Student: How does a helical minibinder grip a surface where greasy side chains lie among charged ones? The target is a peptidyl-prolyl cis-trans isomerase from Mucilaginibacter.

Target: MKTLMLYCSFITLLLSACGKDSSDEYAAQQAELDEKVIQSYLTTNALDGRRDASGLYYVILKTGTGAFFNTSSTVNFNYTGKFVDNTTYYQGSVNTVVGNAEIKGWQIGLTKINKGGQIMLLIPSALAYGPQGKGTIPANKVLVHIIDIL

Starting binder: NEEEEAGFSPKQQFMQQNLLEMMLQRQILREMMRRAKSANRRAALRQMLRQLMREMEEQEKQLLPTMNPEQREFFKKQMRKAMQ

Predicted structure:
């Protein structure tokens, strides 16, 4: 399982030295690329994903009970982080206030589920770690998170 | 998995899987460019495609020398299968 911890230098220097209009266009095209990667994943895996206006996709794998969470909720969950080839790169436990969650994809996605539920998030790179990446997660990476609410 | 069964190291497996995802992205970028109607959008997509192809070439350049002939044949077969 250490394969995913090996650092590969995919540092893509899409340095938009050309100004803000060029960087805005690249960001828009990256968001469209990410959405199409997500749509391809959903089709390939025969999953019925729902789209949030943010570009986040999600699949309710198991409905929980009670009220759905909001941005003020404190949530305990386990998650499995995968890339779109279904390779697992991380597993861990998280306690967070939804509105303060580490990535925007969680802030949005956790409002779609309730206690005891299980949700799959398909997270465009802009709602995850973006063009900078994090650790072994390369720049501009779509992530698949399977979240088990405790 | 097929990569582990073929005797690839964990680092080789990670690089191969990343390359396969980049091939999907290349296919998607080419389709997006075919449908693009504005010059600004086509220019951005062309630059993204060129950058992706440079990254793929660099990763292949690092990966292929680490493979024995049997591993290279398996890898080329995998890449052809992914293109279908």
């Amino acid at each position: 399982m250490k394969t995913l911890m090996l650092y590969c230098s995919f540092i893509t220097l899409l340095l938009s030295a050309c100004g803000k209009d060029s960087s805005d266009e690249y960001a828009a095209q990256q968001a469209e690329l990410d959405e199409k990667v997500i749509q391809s994943y959903l089709t390939t895996n025969a999953l019925d994903g729902r789209r949030d206006a943010s570009g986040l996709y999600y699949v309710i794998l198991k409905t929980g009970t009670g009220a759905f969470f909001n941005t003020s909720s404190t949530v305990n969950f386990n998650y499995t982080g995968k890339f779109v080839d279904n390779t697992t790169y991380y597993q861990g436990s998280v306690n967070t206030v939804v509105g303060n969650a580490e990535i925007k994809g969680w802030q949005i996605g956790l409002t779609k589920i309730n206690k005891g539920g299980q949700i799959m998030l398909l997270i465009p790179s802009a709602l995850a770690y973006g063009p900078q990446g994090k650790g072994t997660i390369p720049a501009n990476k779509v992530l698949v998170h399977i979240i088990d609410i405790l | 998995n097929e990569e582990e069964e073929a005797g690839f190291s964990p680092k080789q497996q990670f690089m191969q899987q990343n390359l396969l995802e980049m091939m999907l992205q290349r296919q998607i970028l080419r389709e997006m460019m075919r449908r693009a109607k504005s010059a600004n959008r086509r220019a951005a997509l062309r630059q993204m495609l060129r950058q992706l192809m440079r990254e793929m070439e660099e990763q292949e350049k690092q990966l292929l020398p680490t493979m024995n002939p049997e591993q290279r044949e398996f890898f080329k077969k995998q890449m052809r299968k992914a293109m279908q």

Tutor: It has to cover nonpolar patches without stranding nearby charges. Here the binder's second and third helices face a target helix and neighboring loops. All the structures are models, so every effect on binding is a prediction.

Student: What does Q17A+L63A do? Binder Gln17 grazes target Asp85 and Thr87, while Leu63 has no lasting contact.

Tutor: It is predicted to stabilize the complex and becomes the template. Ala17 rests against target Thr87, and Ala63 stays out of contact. A small side chain may let the helix sit closer, though the two mutations aren't separated.

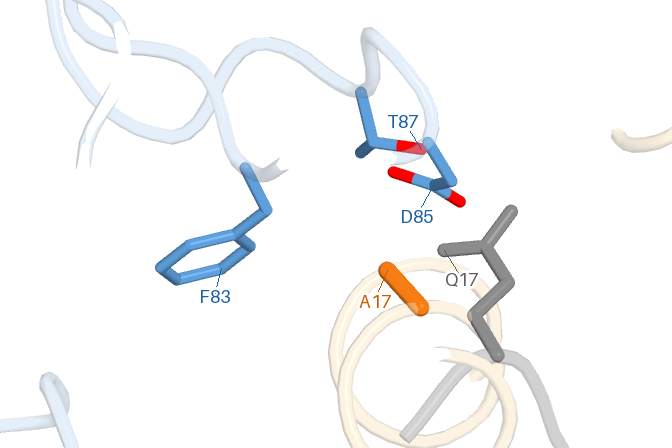
Q17A beside target Phe83, Asp85 and Thr87, with the old side chain gray, the new one orange and target residues blue. These views use one predicted model apiece and draw its polar contacts as dashes; some don't hold up in repeat predictions, and the text doesn't count them.

Student: And Q25L+M32L? Binder Gln25 lies against target Leu33, and Met32 against target Glu32, Leu33 and Lys36.

Tutor: That is a large predicted loss, with no reliable placement of the binder. Branched leucine may fit poorly where flexible methionine lies, or glutamine's polar tip may matter.

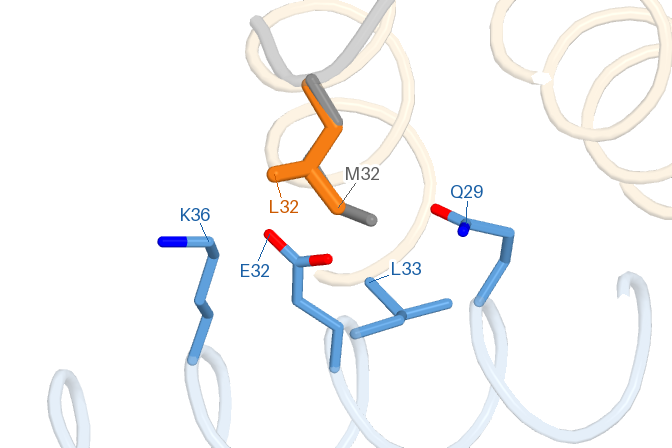
M32L, overlaid on the template's pose, near target Gln29, Glu32, Leu33 and Lys36.

Student: What about A44W+L45T+M48V? Binder Ala44 touches target Glu25, Leu45 touches Gln29, and Met48 spans Tyr26, Gln29 and Gln30.

Tutor: It scores far below the template, and the docking becomes uncertain. Tryptophan may crowd the target, while threonine and valine have less reach and suit helices poorly. Any of these could contribute.

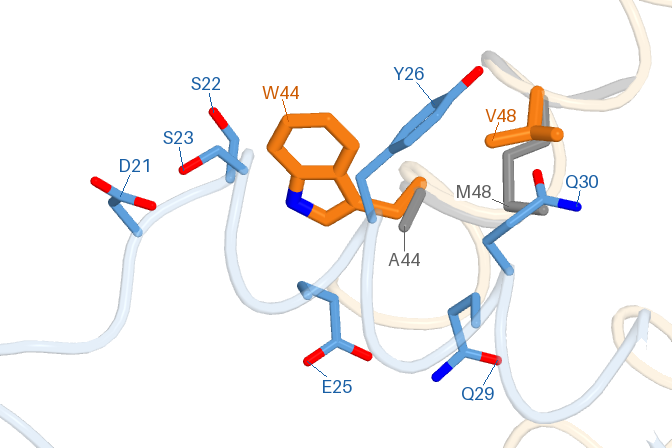
A44W and M48V, overlaid on the template's pose, near target Glu25, Tyr26, Gln29 and Gln30.

Student: Take A17H+N18E+I28M. Binder Ala17 meets target Thr87, Asn18 hydrogen-bonds to Lys141, and Ile28 sits on Leu33, Lys36 and Val37.

Tutor: It is expected to reduce affinity sharply. The binder shifts, and although Met28 keeps the same partners, His17 only brushes target Asp85 and Glu18 hardly reaches Lys141. Binder Phe14 leaves target Thr136, Glu21 stops packing against Lys141, and Arg41 loses a hydrogen bond to Gln29. Larger residues beside the loops may push the helix out of place.

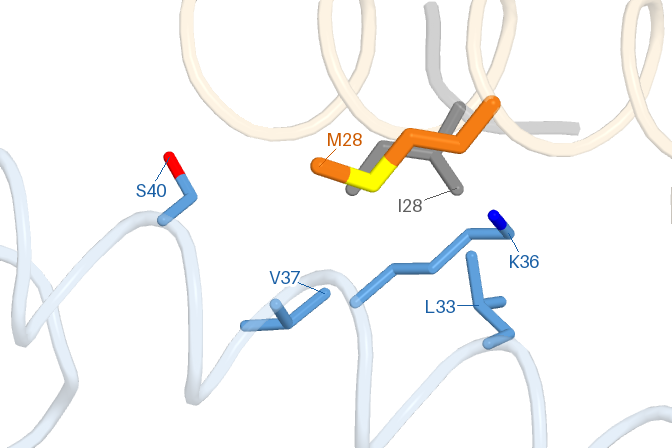
I28M beside target Leu33, Lys36, Val37 and Ser40.

Student: How does M32K fare, replacing the methionine on target Glu32, Leu33 and Lys36?

Tutor: It is far inferior by the score, and no convincing pose emerges. Lysine could in principle pair with target Glu32, but its charge would also lie near Leu33 and Lys36, which probably prefer an uncharged neighbor.

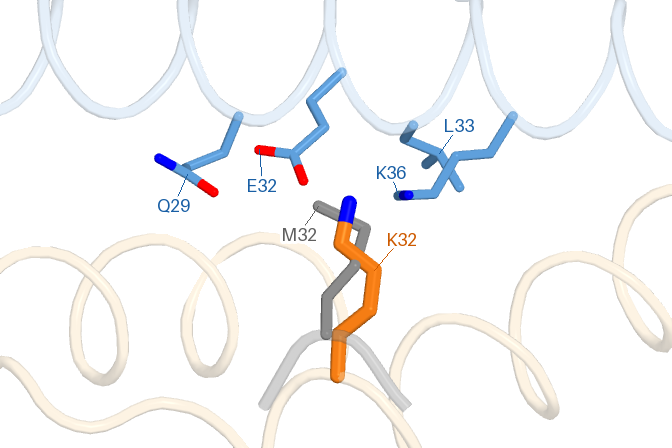
M32K, overlaid on the template's pose, near target Glu32, Leu33 and Lys36.

Student: What happens with N18I, at the asparagine that hydrogen-bonds to target Lys141?

Tutor: It is expected to enhance affinity and is carried forward. Ile18 nestles against target Phe83 and Pro138. Binder Ala17 now reaches Phe83 and Leu20 reaches Asp85, while Glu21 trades its salt bridge with target Lys141 for a hydrogen bond to the Val142 backbone. Covering the nonpolar rings apparently outweighs the lost polar pairings.

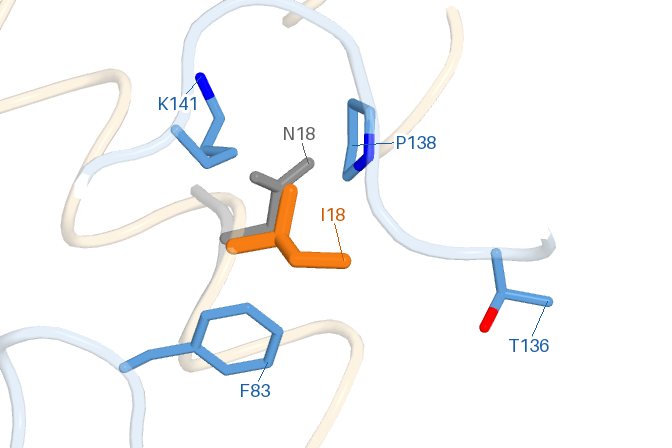
N18I beside target Phe83, Thr136, Pro138 and Lys141.

Student: And E21H? Besides that backbone bond, binder Glu21 leans on target Val84 and Lys141.

Tutor: It scores level with the template, which stays. His21 lies against target Val84, Lys141 and Val142 without the hydrogen bond. Ring packing may compensate, so a negative charge seems dispensable.

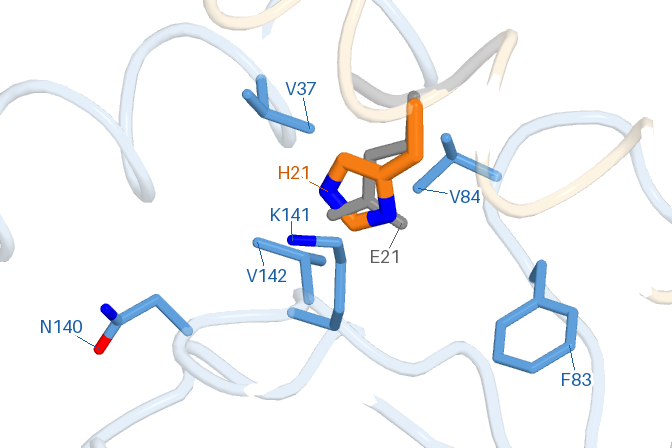
E21H beside target Val84, Lys141 and Val142.

Student: What of F14I+Q16V+F75Y? Binder Phe14 touches target Phe83, Tyr89 and Thr136, while Gln16 and Phe75 have no steady partners there.

Tutor: This predicted gain becomes the template. Ile14 keeps target Phe83 and Tyr89 but drops Thr136, and Val16 and Tyr75 remain off the interface. Isoleucine may fit more neatly, but the contacts don't establish which mutation helps.

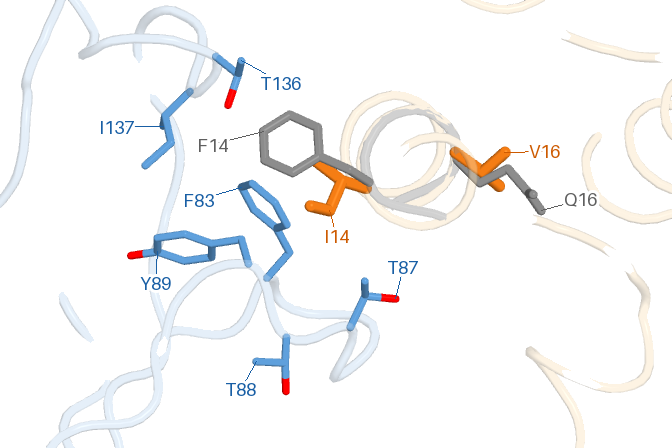
F14I and Q16V, with target Phe83, Tyr89 and Thr136.

Student: Does M32K behave differently on this template, where Met32 still touches target Glu32, Leu33 and Lys36?

Tutor: Again it is predicted to destabilize the complex severely, leaving no trustworthy pose. The repeat supports the inference that this patch disfavors a positive charge.

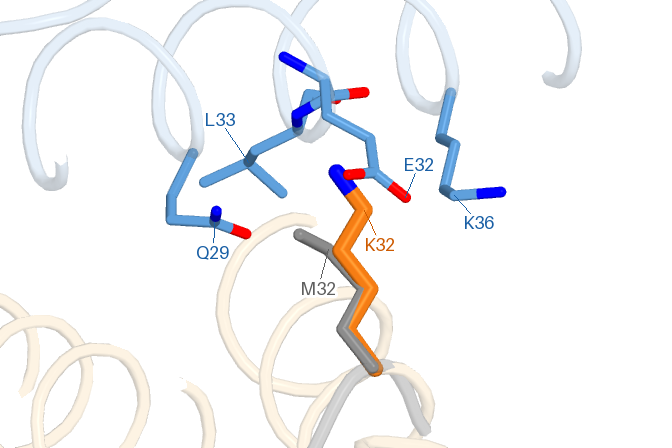
M32K, overlaid on the updated template's pose, near target Glu32, Leu33 and Lys36.

Student: What about N40K? Binder Asn40 just skims target Glu25.

Tutor: The score is essentially unchanged, so Asn40 stays. Lys40 packs against target Glu25 without a salt bridge, and such a peripheral contact is probably worth little.

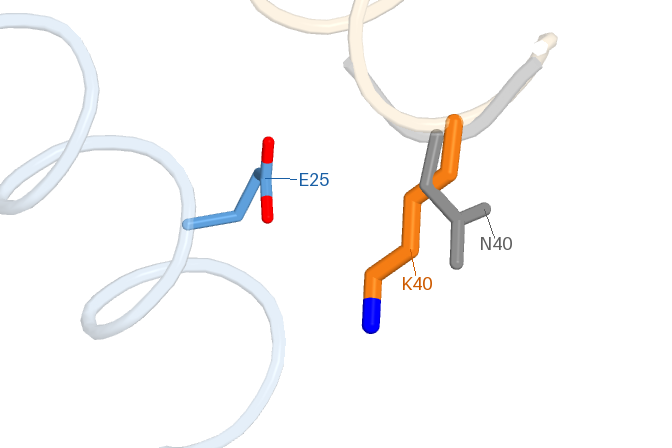
N40K beside target Glu25.

Student: And R41Q? Binder Arg41 packs against and hydrogen-bonds to target Gln29, and forms a salt bridge with Glu32.

Tutor: It is predicted to make no real difference and isn't kept. Gln41 retains only the packing, and binder Met32 also reaches target Gln29. Water may compete for those polar bonds, limiting their value.

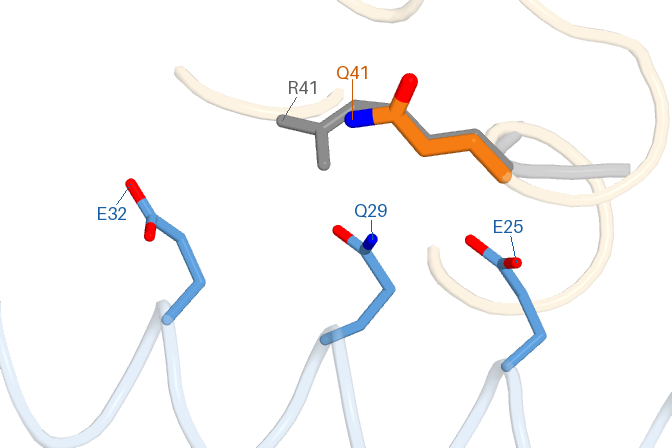
R41Q beside target Glu25, Gln29 and Glu32.

Student: What does I18M do, where binder Ile18 covers target Phe83 and Pro138?

Tutor: It scores below the template. Met18 holds on to target Pro138 but loses Phe83. Being nonpolar seems insufficient, as isoleucine's branched shape may be what covers both rings.

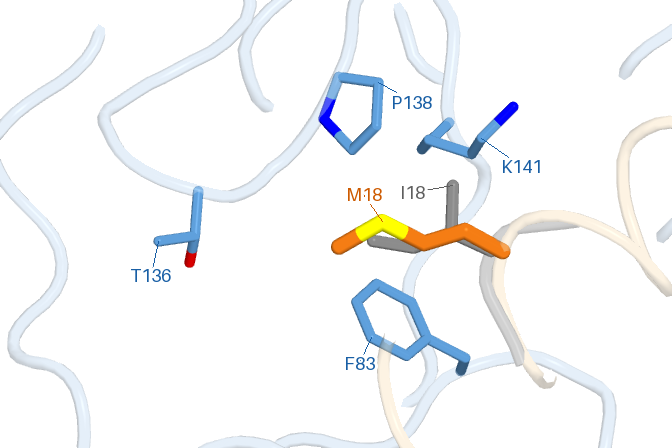
I18M beside target Phe83, Thr136, Pro138 and Lys141.

Student: How about N40S, at the asparagine skimming target Glu25?

Tutor: Predicted affinity holds steady, and the template stands. Ser40 makes the same glancing contact, consistent with a position that contributes little.

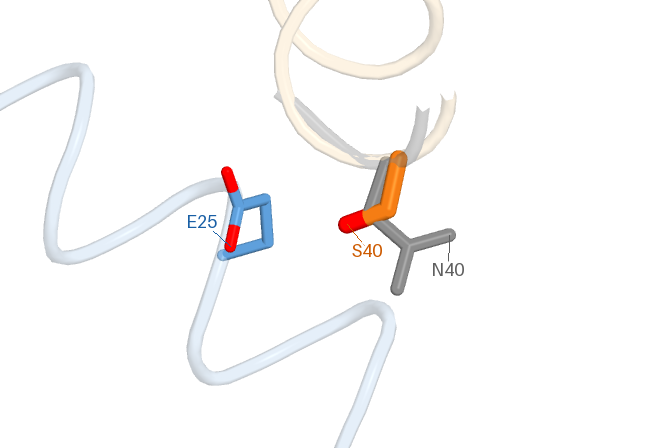
N40S beside target Glu25.

Student: Consider I14L+L24N+A44V. Binder Ile14 meets target Phe83 and Tyr89, Leu24 meets Val37, and Ala44 meets Tyr26.

Tutor: The predicted loss is large, and the binder finds no dependable pose. Asparagine would put a polar group against target Val37, a plausible cost, but the shape changes at the other two positions could matter too.

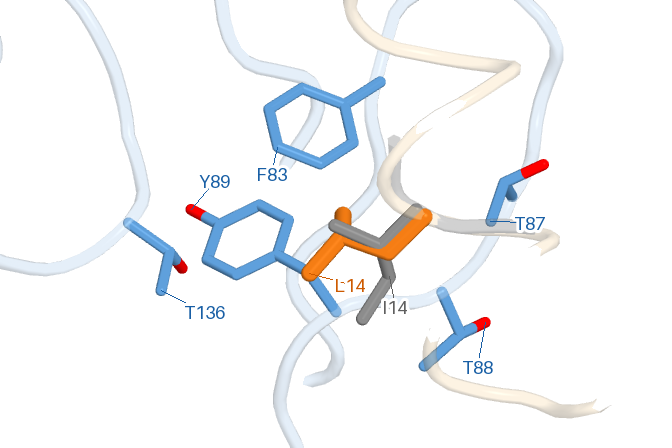
I14L, overlaid on the template's pose, near target Phe83, Tyr89 and Thr136.

Student: And N40K+R50A+M53E? Binder Asn40 grazes target Glu25, and Arg50 and Met53 make no persistent contact.

Tutor: It roughly ties with the template and is set aside. Lys40 again rests on target Glu25, while Ala50 and Glu53 stay clear of the target, which probably explains the indifference.

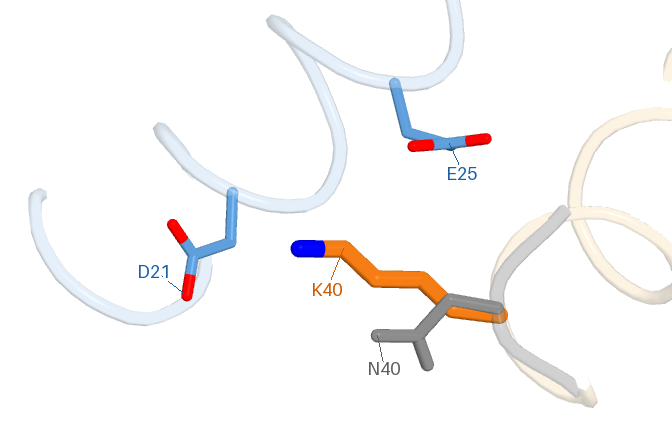
N40K beside target Asp21 and Glu25.

Student: What about A44L, at the alanine against target Tyr26?

Tutor: It is neither superior nor inferior by the score, so alanine remains. Leu44 touches target Glu25, Tyr26 and Gln29, so there is room, though covering mostly polar neighbors may earn little. Size alone therefore may not explain the variants containing tryptophan or valine here.

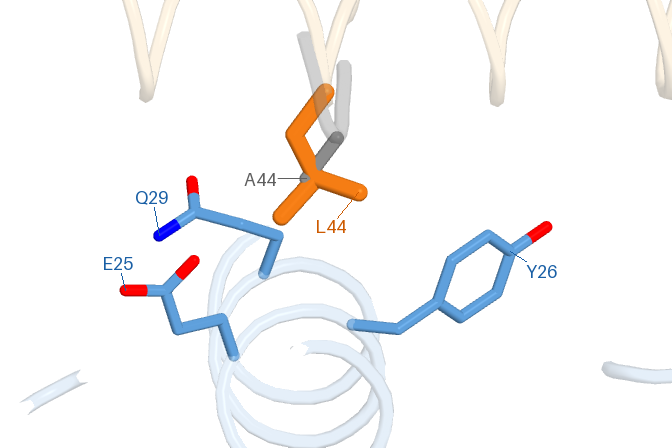
A44L beside target Glu25, Tyr26 and Gln29.

Student: What does E21R do? Binder Glu21 contacts target Val84, Lys141 and the Val142 backbone.

Tutor: It is expected to reduce affinity greatly, with no credible docking. Since histidine is tolerated, losing the acid is an unlikely cause. A long, positive side chain may crowd the loops or repel target Lys141.

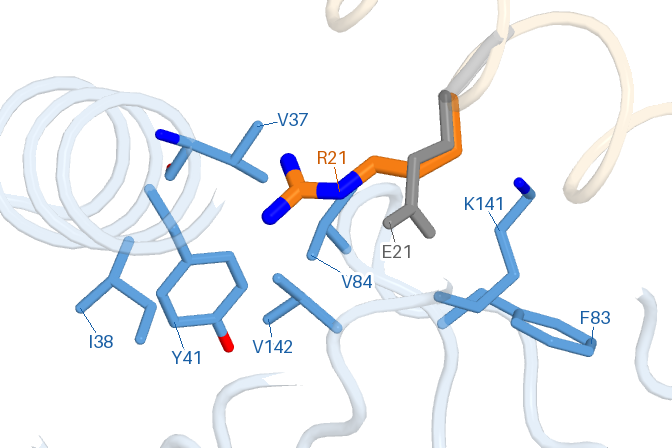
E21R, overlaid on the template's pose, near target Val84, Lys141 and Val142.

Student: And E21K+R41H? Binder Glu21 has those same partners, and Arg41 engages target Gln29 and Glu32.

Tutor: This variant scores far below the template and lacks a reliable pose. Given the results for E21R and R41Q, the positive charge at binder position 21 is the likelier cause, although His41 isn't tested alone.

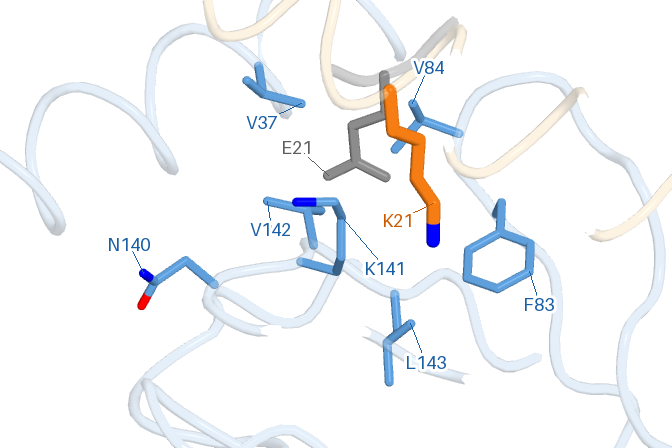
E21K, overlaid on the template's pose, near target Val84, Lys141 and Val142.

Student: Which design comes out best overall?

Tutor: The one carrying F14I+Q16V+Q17A+N18I+L63A+F75Y. It scores far above the start, with a confidently predicted interface.

Final binder: NEEEEAGFSPKQQIMVAILLEMMLQRQILREMMRRAKSANRRAALRQMLRQLMREMEEQEKQALPTMNPEQREFYKKQMRKAMQ

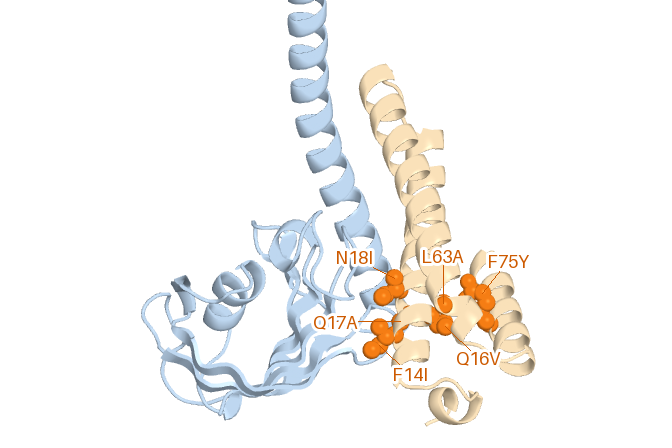
The final complex, with the target pale blue, the binder pale orange and side chains that differ from the start as orange spheres.

Student: So what does this target want from a binder?

Tutor: The predictions favor compact nonpolar side chains around target Phe83: binder Ile14 toward Tyr89, Ala17 toward Thr87 and Ile18 toward Pro138. Only Ile18 has support from single mutations.

Along the target helix, they favor keeping binder Leu24, Ile28, Leu29 and Met32 over Leu33, Lys36 and Val37. Binder Gln25 also touches Leu33, and hydrogen-bonds to target Lys141 and the Asn140 backbone. Binder Leu45, Gln47 and Met48 cover target Tyr26, Gln29 and Gln30. Of this group, only Met32 is tested alone.

Binder position 21 accepts glutamate or histidine, position 40 is permissive, position 41 tolerates glutamine, and position 44 takes alanine or leucine. The predictions most clearly disfavor lysine at binder position 32 and a long, positive side chain at 21, both of which would face a target lysine amid nonpolar residues.